# Designing a nanobody against a TfoX/Sxy family protein

The target was a TfoX/Sxy family protein from Larkinella, possibly a single domain of it. The site lay mainly on a helix near its C terminus, together with an N-terminal helix and the loop that follows it. All structures and outcomes were computed by modelling, and none was measured.

Target sequence: MAYNEKLANRVREELASFPTLEEQTKRGGLSFRIDHKLVVHVKDDELMIRCEKEMTDELSGRPGARPYVMKGRQVMKGWLLIDPVGTSRQADLTDWLIITLAATARAKTTRKRAK

Starting nanobody: QVQLVESGGGLVQAGGSLRLSCAVSGRTYSEYQFGWFRQAPGKEREFVAGINLLGSLTYVADSAKGRFTISRDNAKNSVYLQMDSLKPEDTALYYCAASRRLRFPSRGDESNYNYWGQGTQVTVSS

Structure prediction before any mutation:
């Protein structure tokens, strides 16, 4: 069991109107992409989303939010993890999805690596 | 919050063209869908055109379809309405409106928009 199906369904419903929405199972999670750019990754009970890099600290102060930290404790500005406190209300989930979509509009396309 | 200021209105002859601009203040421009509405004297305000958050979907009301085009420019925090083949019945006060929503309100109900400009007058003479 790699991701909360109810959370993923809530994300899918909110993003359904975007014509280039794609879903991809990756390493125990579910990635949502629009125009080949990652907008949301759902793993366990959490979301990983984009934000403007300069907004990372401010947004991390919201309930359930924290910066994404890479192996070796490097904070990745422009990425947030949102736990269930931050997504339990639909209005809060919708707010995070608006934030990641706005930030994604400026993100470069991530290329998949060949195996 | 977000503030909207329309410009580009004026007097134009029938068959002419006009481009309306909506300058959007605030750092959250990219979080909004936008629409254009218009109100002629003695009539209810009506939807003209809308554009979603990413600019990937637009909707134009039947009365303006094929003649008007909505667009957005995230670099300039602006929304545009290109109006071609203008008719006297296009004479109205034109409003820019913003909505912070994911779902695109293709029906153009003004209750879906929370922020409004003051409007710019378009007058089309015969």

Numbering runs sequentially along each chain, without an antibody scheme. Each step made substitutions in the binding loops (CDRs) of the template, the best binder so far.

## Step 1

Arg27Trp in CDR1 was combined with Asn52Val and Leu54Val in CDR2. Arg27 had rested on target Met55, Asn52 had grazed target Phe18, and Leu54 had packed against target Phe18, Ile34 and Leu101. Given these substitutions, the model expected greatly diminished binding. The variant could not be placed reliably. Valine may have been too short to fill leucine's hydrophobic niche.

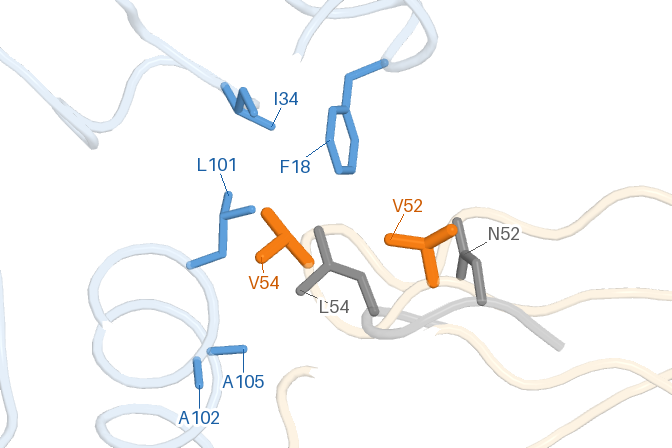
Leu54Val and Asn52Val near target Phe18, Ile34 and Leu101, with old side chains gray, new ones orange and target residues blue. Each close-up shows one of several predicted models, with close polar atoms joined by dashes; the discussion ignores those that don't recur across predictions.

## Step 2

Arg27Lys, Leu53Glu and Leu102Asn altered all three loops. Arg27 had touched target Met55, and Leu53 target Leu101. In CDR3, Leu102 had nestled among target Glu14, Phe18, Thr94, Leu97, Ile98 and Leu101. The set was expected to lower affinity sharply. No dependable complex emerged, plausibly because polar groups resist leaving water for a largely nonpolar surface.

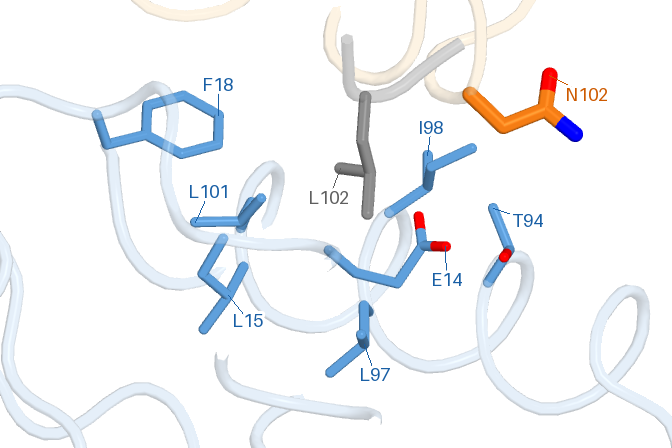
Leu102Asn, overlaid on the earlier pose, among target Phe18, Leu97, Ile98 and Leu101.

## Step 3

Tyr29Phe, Ser56Asp and Phe104Leu came next. Tyr29 had lacked a steady partner, Ser56 had brushed target Phe18 and Pro19, and Phe104 had grazed target Ser17. The predicted result was improved binding, and this variant became the template. Asp56 packed against target Pro19, while Phe29 and Leu104 made no lasting contact. The firmer CDR2 contact may have helped, although its contribution was not isolated.

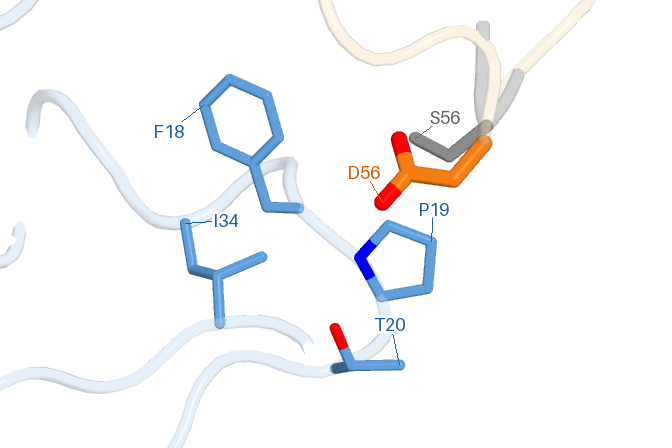
Ser56Asp beside target Phe18, Pro19 and Thr20.

## Step 4

Arg103Lys, Arg107Asn and Glu110Pro all lay in CDR3. Arg103, originally salt-bridged to target Glu14, only skimmed target Ser17 in this template, and the other two had no stable contacts. Carrying these substitutions, the binder was predicted to bind better, so all three were kept. Lys103 packed against target Glu14 and hydrogen-bonded to the backbone of target Glu13, suggesting a closer fit to that helix.

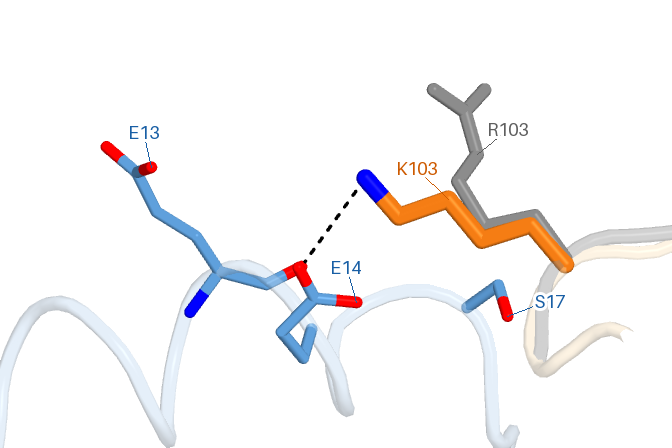
Arg103Lys beside target Glu13, Glu14 and Ser17.

## Step 5

Glu31Leu, Asp56Met and Leu102Arg were tried together. Glu31 had lain against target Ile98 and Ala102, Asp56 against target Pro19, and Leu102 between the two target helices. In silico, affinity declined steeply relative to the template. The model found no convincing arrangement. Burying arginine's charge beside target Leu97 and Ile98 was a likely cost.

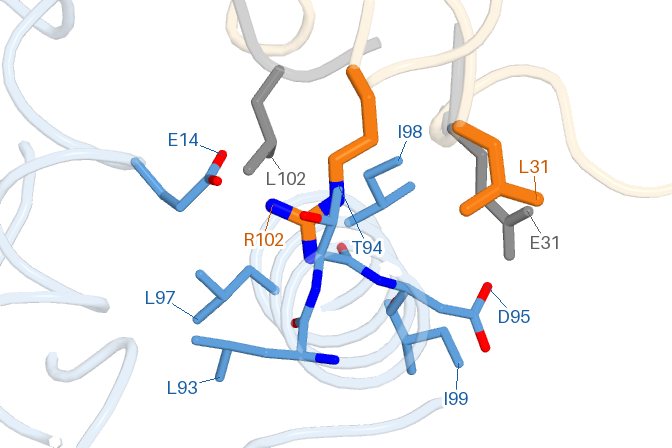
Leu102Arg and Glu31Leu, overlaid on the earlier pose, near target Thr94, Leu97 and Ile98.

## Step 6

Arg27Leu and Leu54Asp accompanied the reversion Asp56Ser. Arg27 had grazed target Arg106, Leu54 had filled its niche, now including target Ala105, and Asp56 had met target Pro19. Given these changes, the model expected much weaker binding. The binder's position became uncertain, probably in part because a short, charged aspartate could not replace leucine's hydrophobic packing.

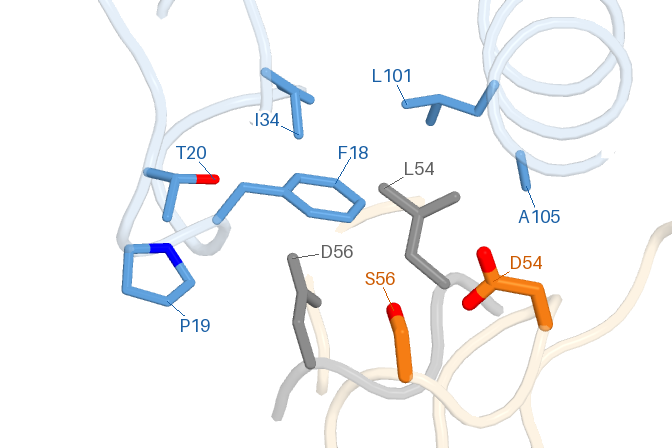
Leu54Asp and Asp56Ser near target Phe18, Pro19, Ile34 and Leu101.

## Step 7

Leu54Gln and Leu57Phe were joined by Lys103Arg. Leu54 had occupied its niche, Leu57 had rested on target Pro19, and Lys103 had engaged target Glu13 and Glu14. These substitutions were expected to lower affinity greatly.

Gln54 stayed in the niche and hydrogen-bonded to the backbone of target Leu101, but lost target Ala105. Phe57 retained target Pro19, while Arg103 lost target Glu14. Elsewhere, Asp56 gained a hydrogen bond to target Thr20. The new bonds perhaps failed to repay the cost of burying a polar amide.

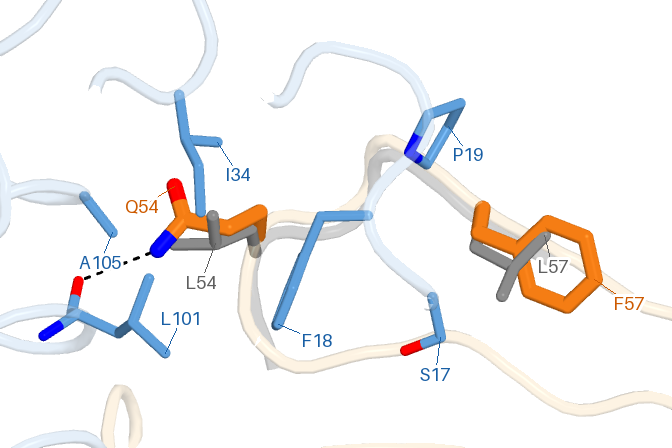
Leu54Gln and Leu57Phe near target Phe18, Pro19 and Leu101.

## Step 8

Leu54Glu was combined with Arg100Tyr and Arg101Asn in CDR3. Leu54 had sat in its niche, Arg100 had formed a salt bridge with target Asp95 and leaned on target Ile98, and Arg101 had brushed that isoleucine. The prediction was far poorer binding. No reliable complex was obtained, and both a buried carboxylate and a missing salt bridge were plausible causes.

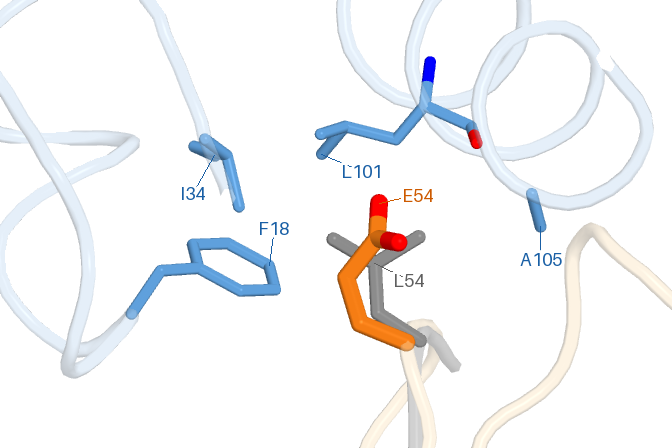
Leu54Glu, overlaid on the earlier pose, among target Phe18, Ile34, Leu101 and Ala105.

## Step 9

Glu31Trp, Leu54Ile and Arg100Phe introduced hydrophobic side chains. Glu31 and Arg100 had shared target Ile98, Arg100 had paired with target Asp95, and Leu54 had held its niche. Carrying them, the binder was severely impaired in modelled binding. Its placement was unresolved. Phenylalanine could not form the salt bridge, and tryptophan's bulk or isoleucine's branching may have fitted poorly.

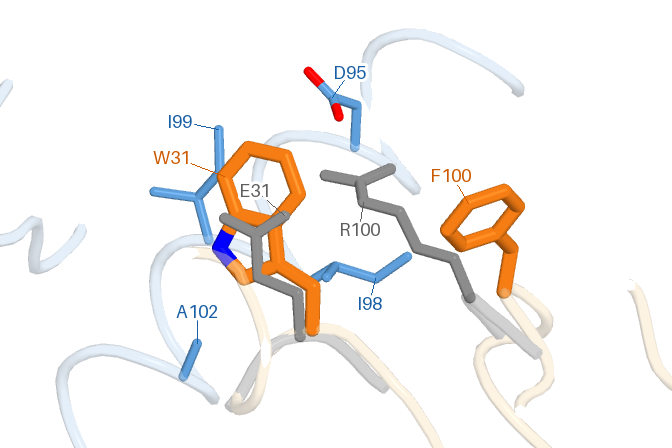
Glu31Trp and Arg100Phe, overlaid on the earlier pose, near target Asp95, Ile98 and Ala102.

## Step 10

Arg27Glu, Ser30Trp and Asn52Met followed. Ser30 had packed against target Ala102 and Arg106, while Arg27 and Asn52 had grazed target Arg106 and Phe18, respectively. Computed affinity fell far below the template's.

Glu27 found no steady partner, Trp30 lay on target Ala105, Arg106 and Thr109, and Met52 packed against target Phe18. Binder Asp56 left target Pro19 and approached target Asp35. The larger side chains may have shifted the binder, bringing these negative charges together.

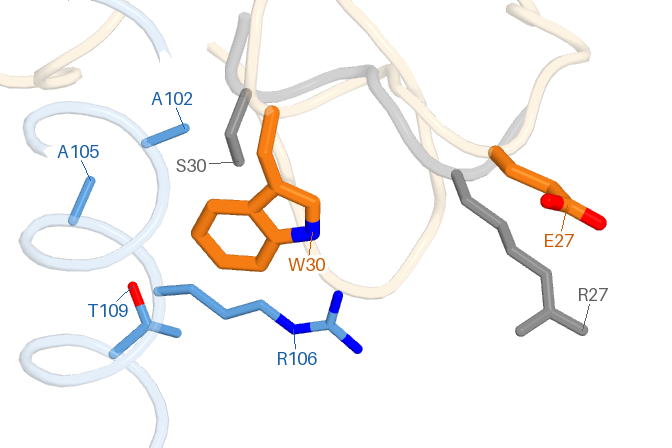
Ser30Trp and Arg27Glu with target Ala102, Ala105, Arg106 and Thr109.

## Step 11

Asp56Tyr and Leu57Ile replaced both residues resting on target Pro19, and Arg101Lys replaced one that skimmed target Ile98. Given this set, the model expected diminished binding. Tyr56 hydrogen-bonded to target Asp35, Ile57 lost steady contact, and Lys101 remained marginal. Binder Leu102 and Lys103 also lost target Glu14 and Glu13, respectively. Releasing the proline may have loosened the grip on this whole region.

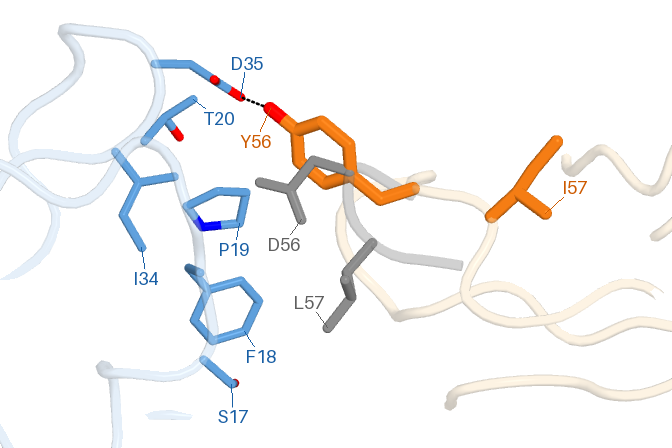
Asp56Tyr and Leu57Ile near target Pro19 and Asp35.

## Step 12

Arg27Tyr and Ser30Met came with Leu102Gly. Arg27 had brushed target Arg106, Ser30 had met target Ala102 and Arg106, and Leu102 had bridged the helices. The combination was expected to reduce affinity drastically. The model could not settle on a complex. Glycine, lacking a side chain, presumably left the hydrophobic groove empty.

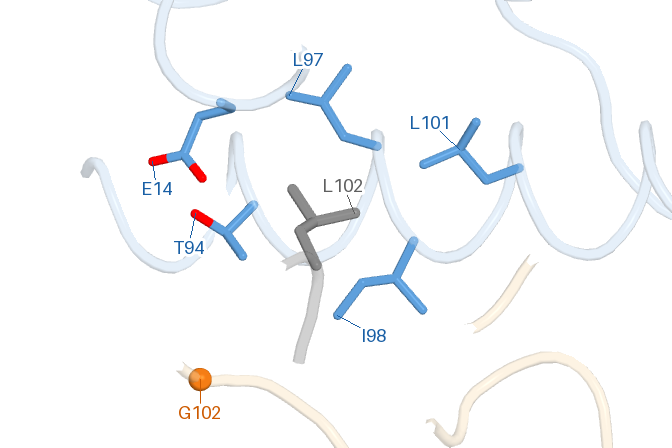
Leu102Gly, overlaid on the earlier pose, among target Leu97, Ile98 and Leu101.

## Step 13

Asp56Ser, Arg100Lys and Lys103Gln changed the respective partners of target Pro19, Asp95 and Glu14. The net prediction was much poorer binding. All three new residues made only glancing contacts, and both the salt bridge and the backbone hydrogen bond to target Glu13 disappeared. Lys100 preserved the charge but perhaps lacked arginine's reach and forked geometry.

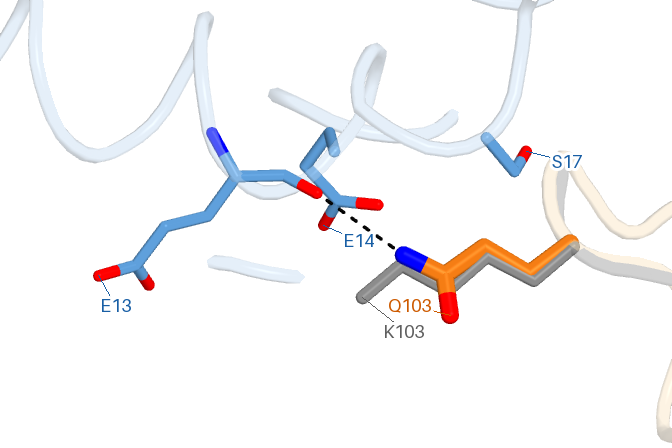
Lys103Gln beside target Glu13, Glu14 and Ser17.

## Step 14

Ser30Ala was combined with Gln33Ile and Asp109Thr. Only Ser30 had made steady contact, with target Ala102 and Arg106. So modified, the binder was improved in predicted binding and became the template.

Ala30 kept both partners, and binder Ile33 and Thr109 gained none. Leu53 lost target Phe18 and Lys103 lost its backbone hydrogen bond, so the contacts did not explain the gain.

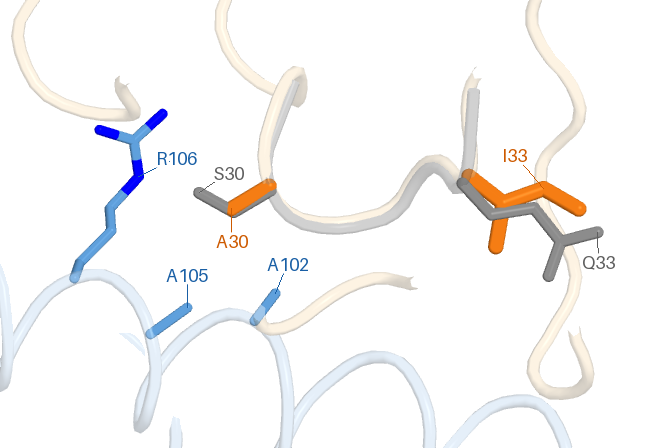
Ser30Ala and Gln33Ile with target Ala102, Ala105 and Arg106.

## Step 15

Ala30Val, Glu31Ile and Leu57Val introduced side chains branched near the backbone. Ala30 had touched target Ala102 and Arg106, Glu31 target Ile98 and Ala102, and Leu57 target Pro19. In silico, affinity dropped far below the template's. Val30 and Val57 kept their partners, but Ile31 lost target Ala102, and the unchanged Leu54 lost target Ile34 and Leu101. The branching may have levered CDR2 partly out of its niche.

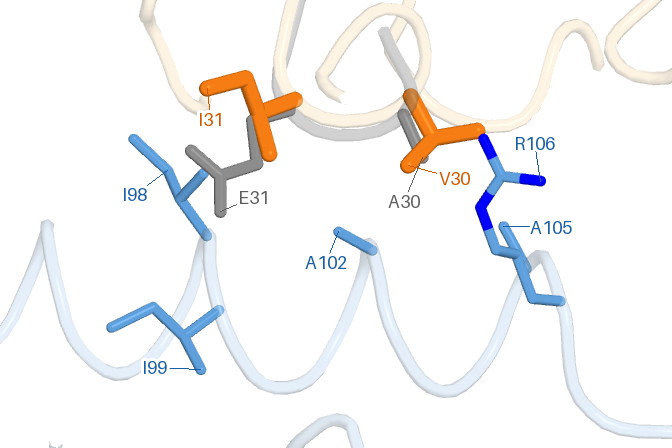
Ala30Val and Glu31Ile near target Ile98, Ala102 and Arg106.

## The resulting design

The best design came from step 14 and was predicted to bind far better than the start, with a confidently modelled interface. It carried Tyr29Phe, Ser30Ala, Gln33Ile, Ser56Asp, Arg103Lys, Phe104Leu, Arg107Asn, Asp109Thr and Glu110Pro.

Final nanobody: QVQLVESGGGLVQAGGSLRLSCAVSGRTFAEYIFGWFRQAPGKEREFVAGINLLGDLTYVADSAKGRFTISRDNAKNSVYLQMDSLKPEDTALYYCAASRRLKLPSNGTPSNYNYWGQGTQVTVSS

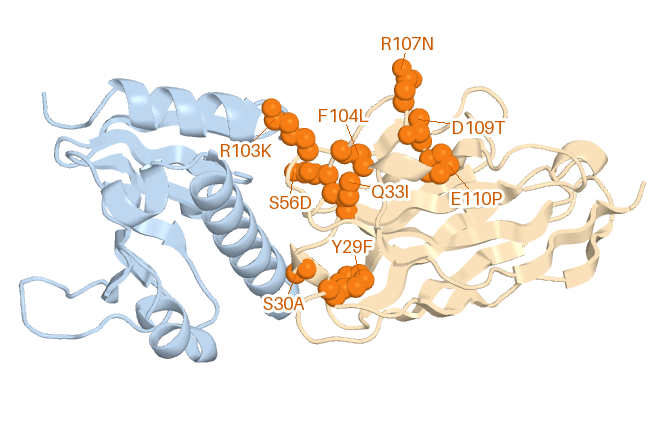
The final complex, with the target pale blue, the binder pale orange and substituted side chains as orange spheres.

## What this target wants from a binder

Because substitutions always came in groups, each positional preference remained an inference. The predictions favored two leucine anchors: binder Leu54 against target Phe18, Ile34, Leu101 and Ala105, and binder Leu102 in the groove between the helices. They also favored arginine at binder position 100, paired with target Asp95.

Around this core, they favored a small Ala30 and a retained Glu31 against the C-terminal helix, Leu53 on target Leu101, Asp56 and Leu57 on target Pro19, and Lys103 beside target Glu14. They disfavored polar, charged, shortened or differently branched anchors, larger side chains at binder position 30, hydrophobic replacements at 31, and giving up the arginine at 100, even for lysine.